# Minibinder substitutions against SRP19

The target is the signal recognition particle 19 kDa protein (SRP19) from Thermoprotei, part of the machinery that directs new proteins to the membrane.

Target sequence: MSSRGFKGKKIVIYPSYLDCTSSRTHGRKIPKSLCVQKPSISEILEVAKGLSLNPILEDKKFPKKWWEIKQRVIVDKRWGKIETLKRICIAINDMRKKGKKE

The site combines a helical face, including Ser42 and Leu45, with a mostly looped stretch running from Leu57 past Trp66 and Trp67. A 73-residue minibinder meets it with its first and third helices.

Starting binder: GEEYLRRFGERMHRMVEEKKREGYSDRALRRYARRMMRMVRQAPPRYRAKAREMRRRHVDFMRALLIQARANQ

Folding the sequences together gives this model.
């Protein structure tokens, strides 16, 4: 019963979705109060792994500005999209707090 | 302008592809991060901020590759 409705479904996550420095028009998908500042792709990958979302890293490039890498992580859908993004942001903040102490 | 940044990015992209073939380790990541920092220091002043940001993105991508490789072991 848990994740049967989401079997085989994936969520694509760009860093801008979670970035409190981005406007909703420029890609942010959750309220600023729940976002993190300038999340990196490695942070998203690491925490998605810890949440058992089986993340896959993809390197997507713009045709005319390929030197500006547009990276994304594809994860299993275990919760709704917004809930998944919120959980990832919480995990990134937690990871950053631990790194900051060291 | 744009042509300098394009060539700069091409060099960094080739380094990422070279690192993929070399394998994934903290030592390799540090080596390529240092090589990219040299490229940033050599950039003309007007491009240095953009060059630094490009390096950060490429180093972060290589770190993500290392995380992914460790998960598959």
């Amino acid at each position: 019963m848990s994740s049967r409705g989401f079997k085989g479904k994936k969520i694509v996550i760009y860093p801008s979705y979670l970035d409190c420095t981005s406007s909703r028009t420029h890609g942010r998908k959750i309220p600023k109060s729940l976002c993190v500042q300038k999340p990196s792709i490695s942070e998203i990958l690491e925490v998605a792994k810890g949440l058992s979302l089986n993340p896959i890293l993809e390197d997507k490039k713009f045709p005319k500005k390929w030197w500006e890498i547009k990276q994304r992580v594809i994860v299993d859908k275990r919760w709704g999209k917004i809930e998944t993004l919120k959980r990832i942001c919480i995990a990134i903040n937690d990871m950053r707090k631990k790194g900051k102490k060291e | 302008g744009e042509e300098y940044l394009r060539r700069f990015g091409e060099r960094m992209h080739r380094m990422v592809e070279e690192k993929k073939r070399e394998g994934y380790s903290d030592r390799a990541l540090r080596r390529y991060a240092r090589r990219m920092m040299r490229m940033v220091r050599q950039a003309p002043p007007r491009y240095r901020a953009k060059a630094r940001e490009m390096r950060r993105r490429h180093v972060d991508f290589m770190r993500a590759l290392l995380i992914q490789a460790r998960a598959n072991q």

All structures and binding outcomes here are computed, not measured. Each trial alters the template, meaning the best design so far.

## Lys20→Met/Phe61→Tyr

The predicted outcome of Lys20→Met/Phe61→Tyr is improved engagement of the target. In helix 1, Met20 reaches target Lys61, where lysine had no steady contact. In helix 3, Tyr61 keeps target Leu57 and Gln71, trades Asp59 for Ile41 and Phe62, and hydrogen-bonds to Gln71. A ring with a polar tip plausibly suits this mixed surface, though the pose also shifts and neither substitution is isolated. This variant becomes the template.

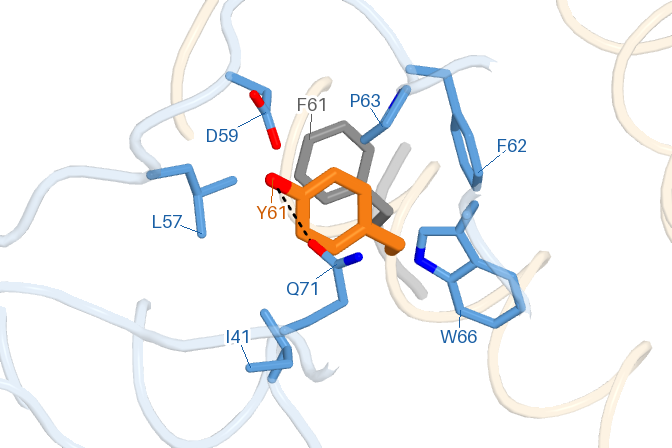
Phe61→Tyr, with the old side chain gray, the new one orange and target residues, including Ile41, Leu57, Phe62 and Gln71, blue. Here and below, any dashes link polar atoms that lie close in one sampled model; only those that persist from model to model count as bonds in the text.

## Asp60→Ser/Ile67→Tyr

With Asp60→Ser/Ile67→Tyr, predicted binding is far worse than the template's, and no reliable pose emerges. Binder Asp60 hydrogen-bonds to target Ser40 and Ser42 and to the backbone of Ile41 and Ser42, a network that short, neutral serine probably cannot sustain. Tyrosine may also fit poorly where Ile67 meets target Leu45.

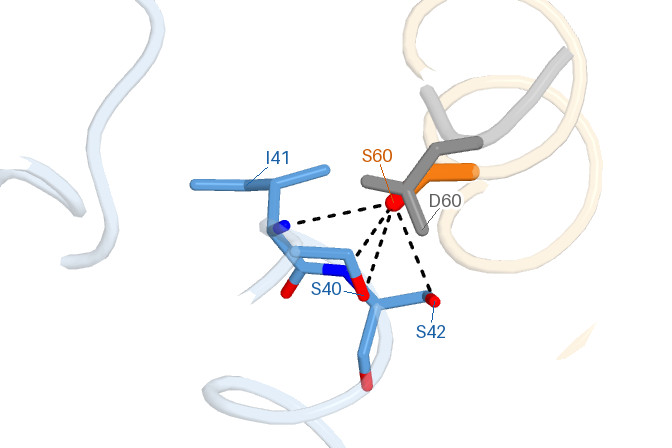
Asp60→Ser beside target Ser40, Ile41 and Ser42.

## Gly9→Gln/Tyr61→Ser

The Gly9→Gln/Tyr61→Ser variant is predicted to be a much weaker binder, with no dependable placement on the target. Serine removes the ring that lay against target Ile41, Leu57 and Phe62. Glutamine adds bulk where binder Gly9 grazed target Trp67, so crowding could contribute too.

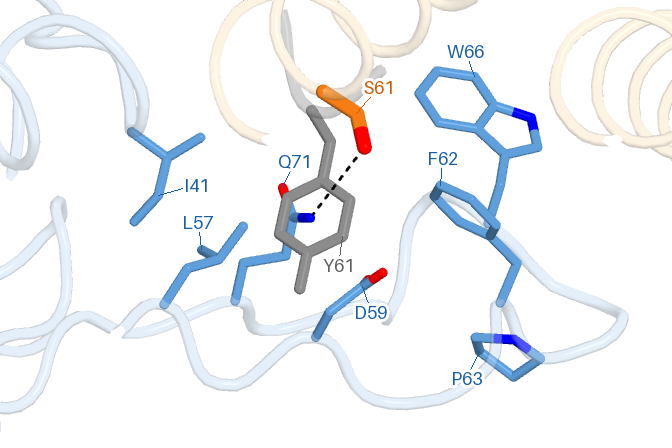
Tyr61→Ser among target Ile41, Leu57, Phe62 and Gln71.

## Ile67→Met/Ala71→Trp

Against the template, Ile67→Met/Ala71→Trp wins on predicted binding. Near the end of helix 3, flexible Met67 keeps target Leu45 and adds Glu46. Ala71 only brushed target Lys49, whereas Trp71 lies against Leu45, Lys49 and Pro55. The broad indole probably covers nonpolar surface that alanine left exposed. Both substitutions are carried forward.

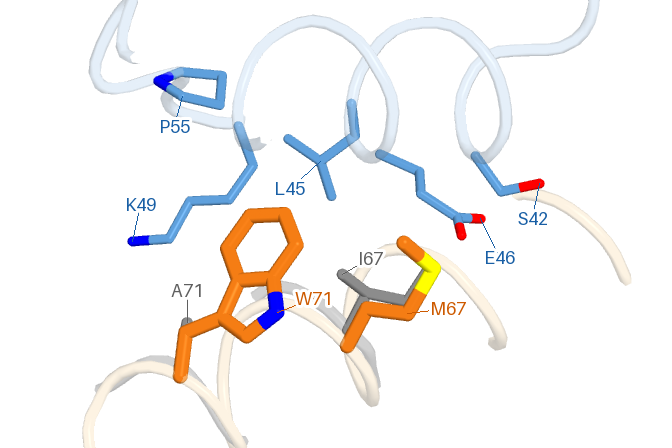
Ile67→Met/Ala71→Trp against target Leu45, Glu46, Lys49 and Pro55.

## Arg6→Tyr/Tyr24→Ile

The Arg6→Tyr/Tyr24→Ile variant is expected to bind more weakly than the template. Binder Arg6 rested on target Trp67, while tyrosine merely skims Pro63 and Trp66. Loop position 24 makes no steady contact either way. The pose shifts, and helix 1 loses hydrogen bonds to target Trp66 and the Pro63 backbone, which may outweigh a new salt bridge from binder Glu17 to target Lys61.

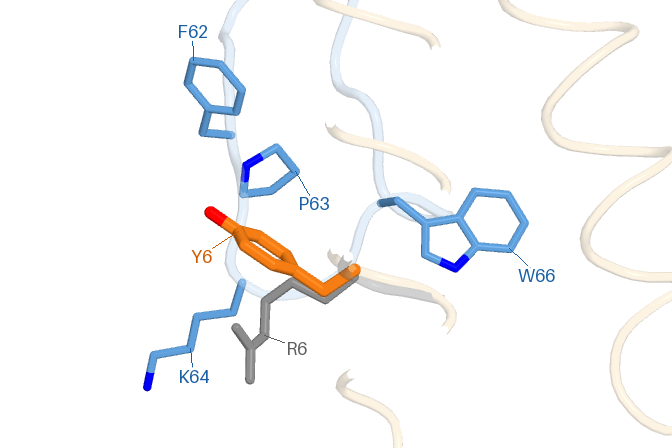
Arg6→Tyr near target Pro63 and Trp66, with the old binder laid onto the new pose.

## Ala64→Lys/Leu65→Ala

Applied to the template, Ala64→Lys/Leu65→Ala is predicted to be highly detrimental, leaving no credible pose. Binder Ala64 sits against target Ser42 and Leu57, probably too snug a place for a long, charged lysine. Shortening Leu65 also removes the side chain that met target Leu57 and Lys60.

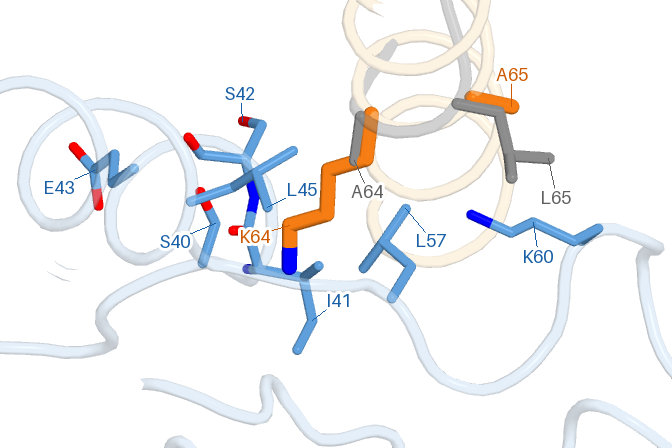
Ala64→Lys/Leu65→Ala near target Ser42, Leu57 and Lys60, with the variant laid onto the template's pose.

## Arg57→Tyr/Met62→Glu

For Arg57→Tyr/Met62→Glu, the computed outcome is a loss of engagement. In helix 3, Arg57 donated hydrogen bonds to the backbone of target Trp66 and Ile69, whereas tyrosine only grazes Ile69 and Gln71. Glu62 gives up methionine's contact with target Phe62, unsurprising for a carboxylate beside an aromatic ring. Either loss could matter.

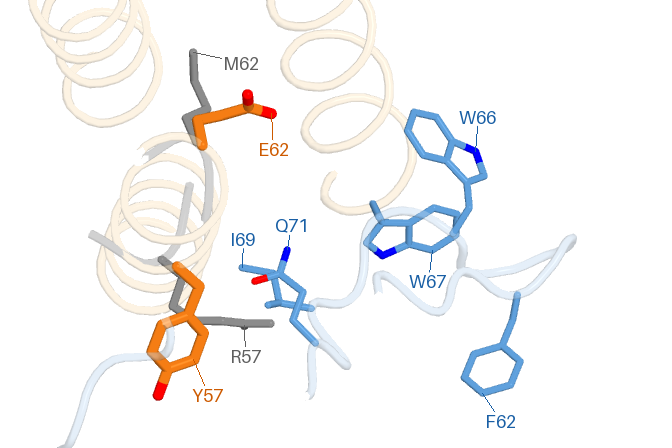
Arg57→Tyr/Met62→Glu near target Phe62, Trp66, Ile69 and Gln71.

## His58→Tyr/Ala64→Val

With His58→Tyr/Ala64→Val, modelled binding is better than the template's. Binder Tyr58 drops histidine's hydrogen bond to target Trp66 but spans Phe62, Trp66 and Trp67. Val64 keeps target Ser42 and exchanges Leu57 for Ile41 and Leu45. Helix 1 gains contacts with target Phe62 while losing some with the tryptophans. Closer nonpolar packing is a plausible cause, and this variant becomes the template.

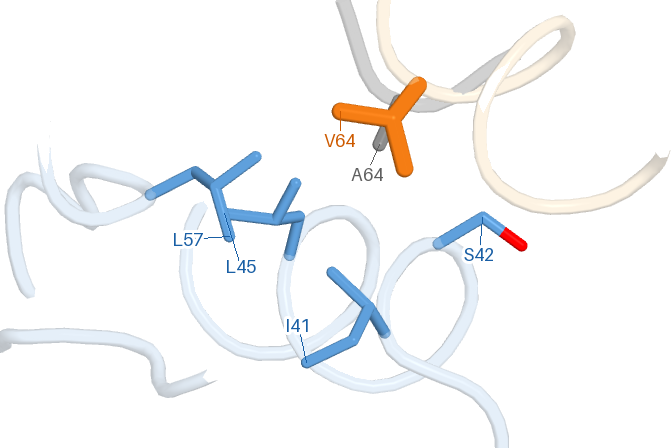
Ala64→Val among target Ile41, Ser42, Leu45 and Leu57.

## Arg6→Glu/Arg55→Glu

The Arg6→Glu/Arg55→Glu variant is predicted to be the weaker binder. Neither arginine has a steady target contact in this template, and Glu55 makes none. Glu6 forms a salt bridge with target Lys65, but binder His13 loses its hydrogen bonds to the Phe62 and Pro63 backbone. An exposed charge pair may be poor compensation.

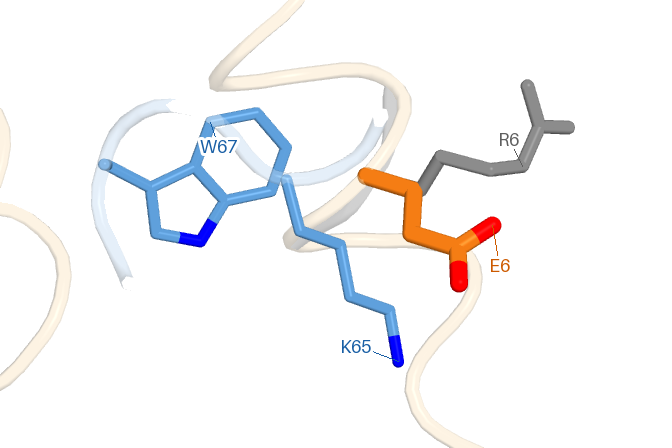
Arg6→Glu near target Lys65 and Trp67, with the old binder laid onto the new pose.

## Gly1→Ser/Phe8→Val

Against the template, Gly1→Ser/Phe8→Val roughly ties on predicted binding. Neither position, at the binder's N-terminus or in helix 1, touches the target steadily before or after, although binder Trp71 slips off target Pro55. The template is kept.

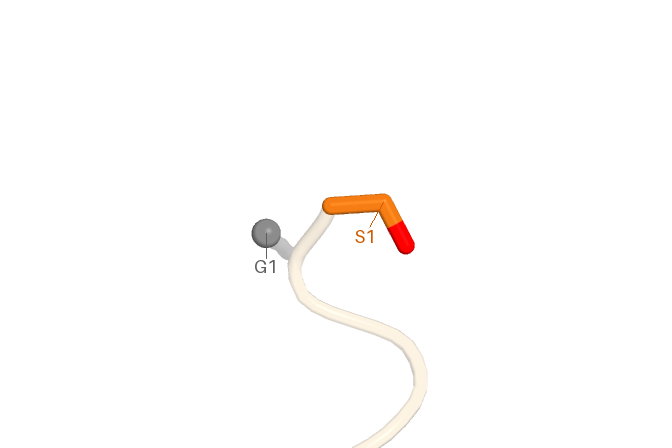
Gly1→Ser, with no target residue close enough to draw.

## His13→Gln/Val64→Ala

The His13→Gln/Val64→Ala variant is computed to bind less well than the template. Binder Gln13 keeps the hydrogen bond to target Pro63's backbone, but loses the one to Phe62 and the ring's packing along Phe62, Pro63 and Lys64. Binder Ala64 retains only target Ser42, releasing Ile41 and Leu45. Both positions seem to fit less closely.

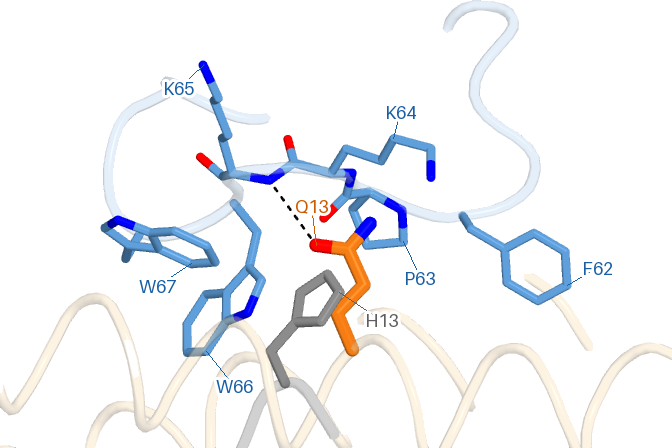
His13→Gln beside target Phe62, Pro63 and Lys64.

## Val16→Tyr/Glu17→Trp

Introducing Val16→Tyr/Glu17→Trp is predicted to be very harmful to binding. Both original helix 1 residues touch target Phe62. Tyr16 still does, but Trp17 hardly reaches it and binder Met20 loses it. Two large rings may disturb the fit around Phe62, even though the start of the helix gains contacts with target Trp66 and Trp67.

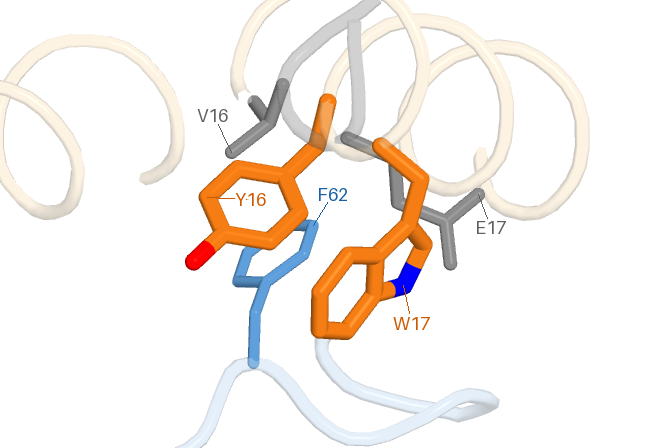
Val16→Tyr/Glu17→Trp beside target Phe62.

## Arg56→Leu/Val64→Ile

The predicted outcome of Arg56→Leu/Val64→Ile is a large loss. Binder Leu56 gives up arginine's faint contact with target Lys38 and Pro39. Ile64 keeps valine's partners and adds target Leu57, while binder His13 loses target Pro63 and Val16 loses Phe62. The larger side chain might nudge the binder out of place, but the local contacts do not explain so big a drop.

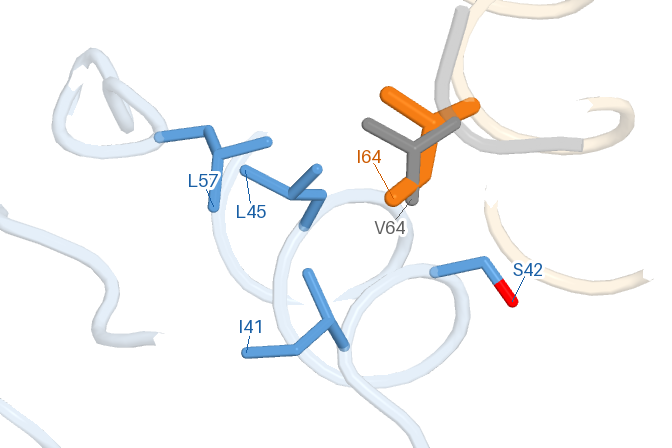
Val64→Ile among target Ile41, Ser42, Leu45 and Leu57.

## Tyr58→Gln/Tyr61→Phe

With Tyr58→Gln/Tyr61→Phe, expected binding falls far below the template's. Binder Gln58 keeps target Phe62 and Trp66 but loses Trp67. Binder Tyr61, which in this template lies against target Phe62 and Trp66, swaps Trp66 for Leu57 on becoming phenylalanine. The two tyrosines appear to suit this aromatic cluster, though their contributions cannot be separated.

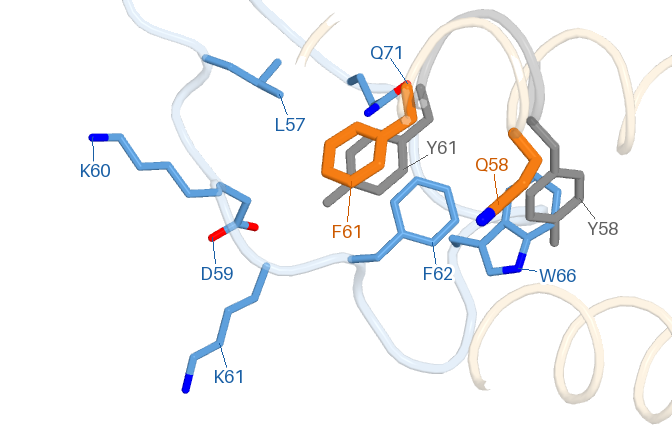
Tyr58→Gln/Tyr61→Phe near target Leu57, Phe62 and Trp66.

## Glu17→Asp/Met67→Phe

The Glu17→Asp/Met67→Phe variant is a much weaker binder in the prediction. The shorter Asp17 no longer reaches target Phe62, and binder His13 and Val16 lose it too. Phe67 keeps target Leu45 and Glu46 but trades Ser42 for Lys49. A rigid ring may follow this helical face less well than methionine, or the cost may lie at Phe62.

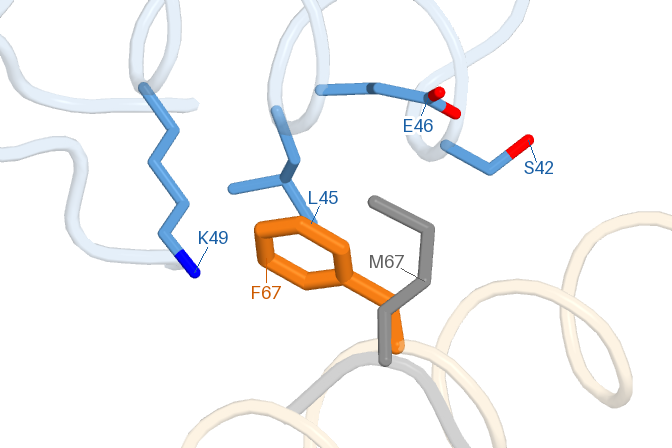
Met67→Phe against target Ser42, Leu45, Glu46 and Lys49.

## His13→Phe/Asp60→Ser

Against the template, His13→Phe/Asp60→Ser loses heavily on predicted binding and yields no trustworthy pose. Phenylalanine cannot make binder His13's hydrogen bonds to the target backbone, and serine again removes the carboxylate facing target Ser40 and Ser42. Both Asp60→Ser variants lack a reliable pose, which suggests an anchoring role, although that substitution is never tested alone.

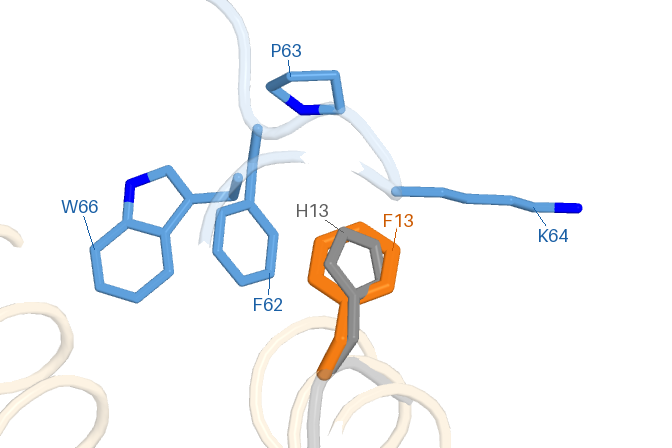
His13→Phe near target Phe62, Pro63 and Lys64, with the variant laid onto the template's pose.

## The best design

The best design carries Lys20→Met/His58→Tyr/Phe61→Tyr/Ala64→Val/Ile67→Met/Ala71→Trp. It is predicted to bind far better than the starting binder, with a confidently modelled interface.

Final binder: GEEYLRRFGERMHRMVEEKMREGYSDRALRRYARRMMRMVRQAPPRYRAKAREMRRRYVDYMRVLLMQARWNQ

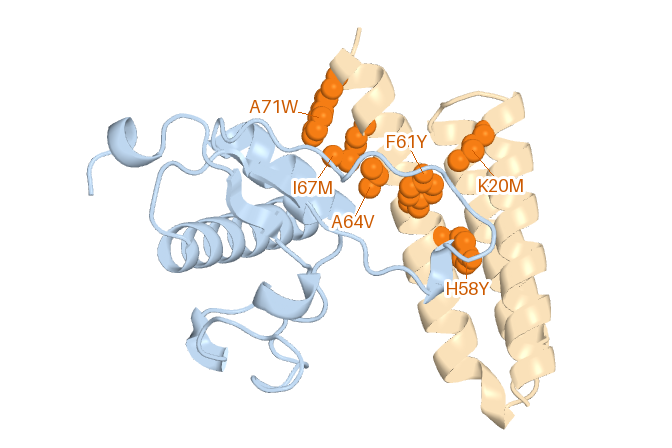
The whole final complex, with the target pale blue, the binder pale orange and side chains that differ from the start as orange spheres.

## What the target wants

The predictions favor keeping three polar binder residues that hydrogen-bond to the target backbone: Asp60 at Ile41 and Ser42, His13 at Phe62 and Pro63, and Arg57 at Trp67 and Ile69.

Around them, the predictions favor close packing. Binder Tyr58 and Tyr61 meet the target's aromatic cluster, while Val16, Glu17 and Met20 surround target Phe62. On the helical face around target Leu45, the preferred set is compact valine at binder position 64, flexible methionine at 67 and broad tryptophan at 71.

Substitutions to avoid, all judged in pairs, include serine at binder position 60 or 61, anything larger than valine at 64, and aromatic rings at 16, 17 or 67. A new salt bridge or an extra contact does not ensure better predicted binding, particularly when His13 loses its hold on the target loop.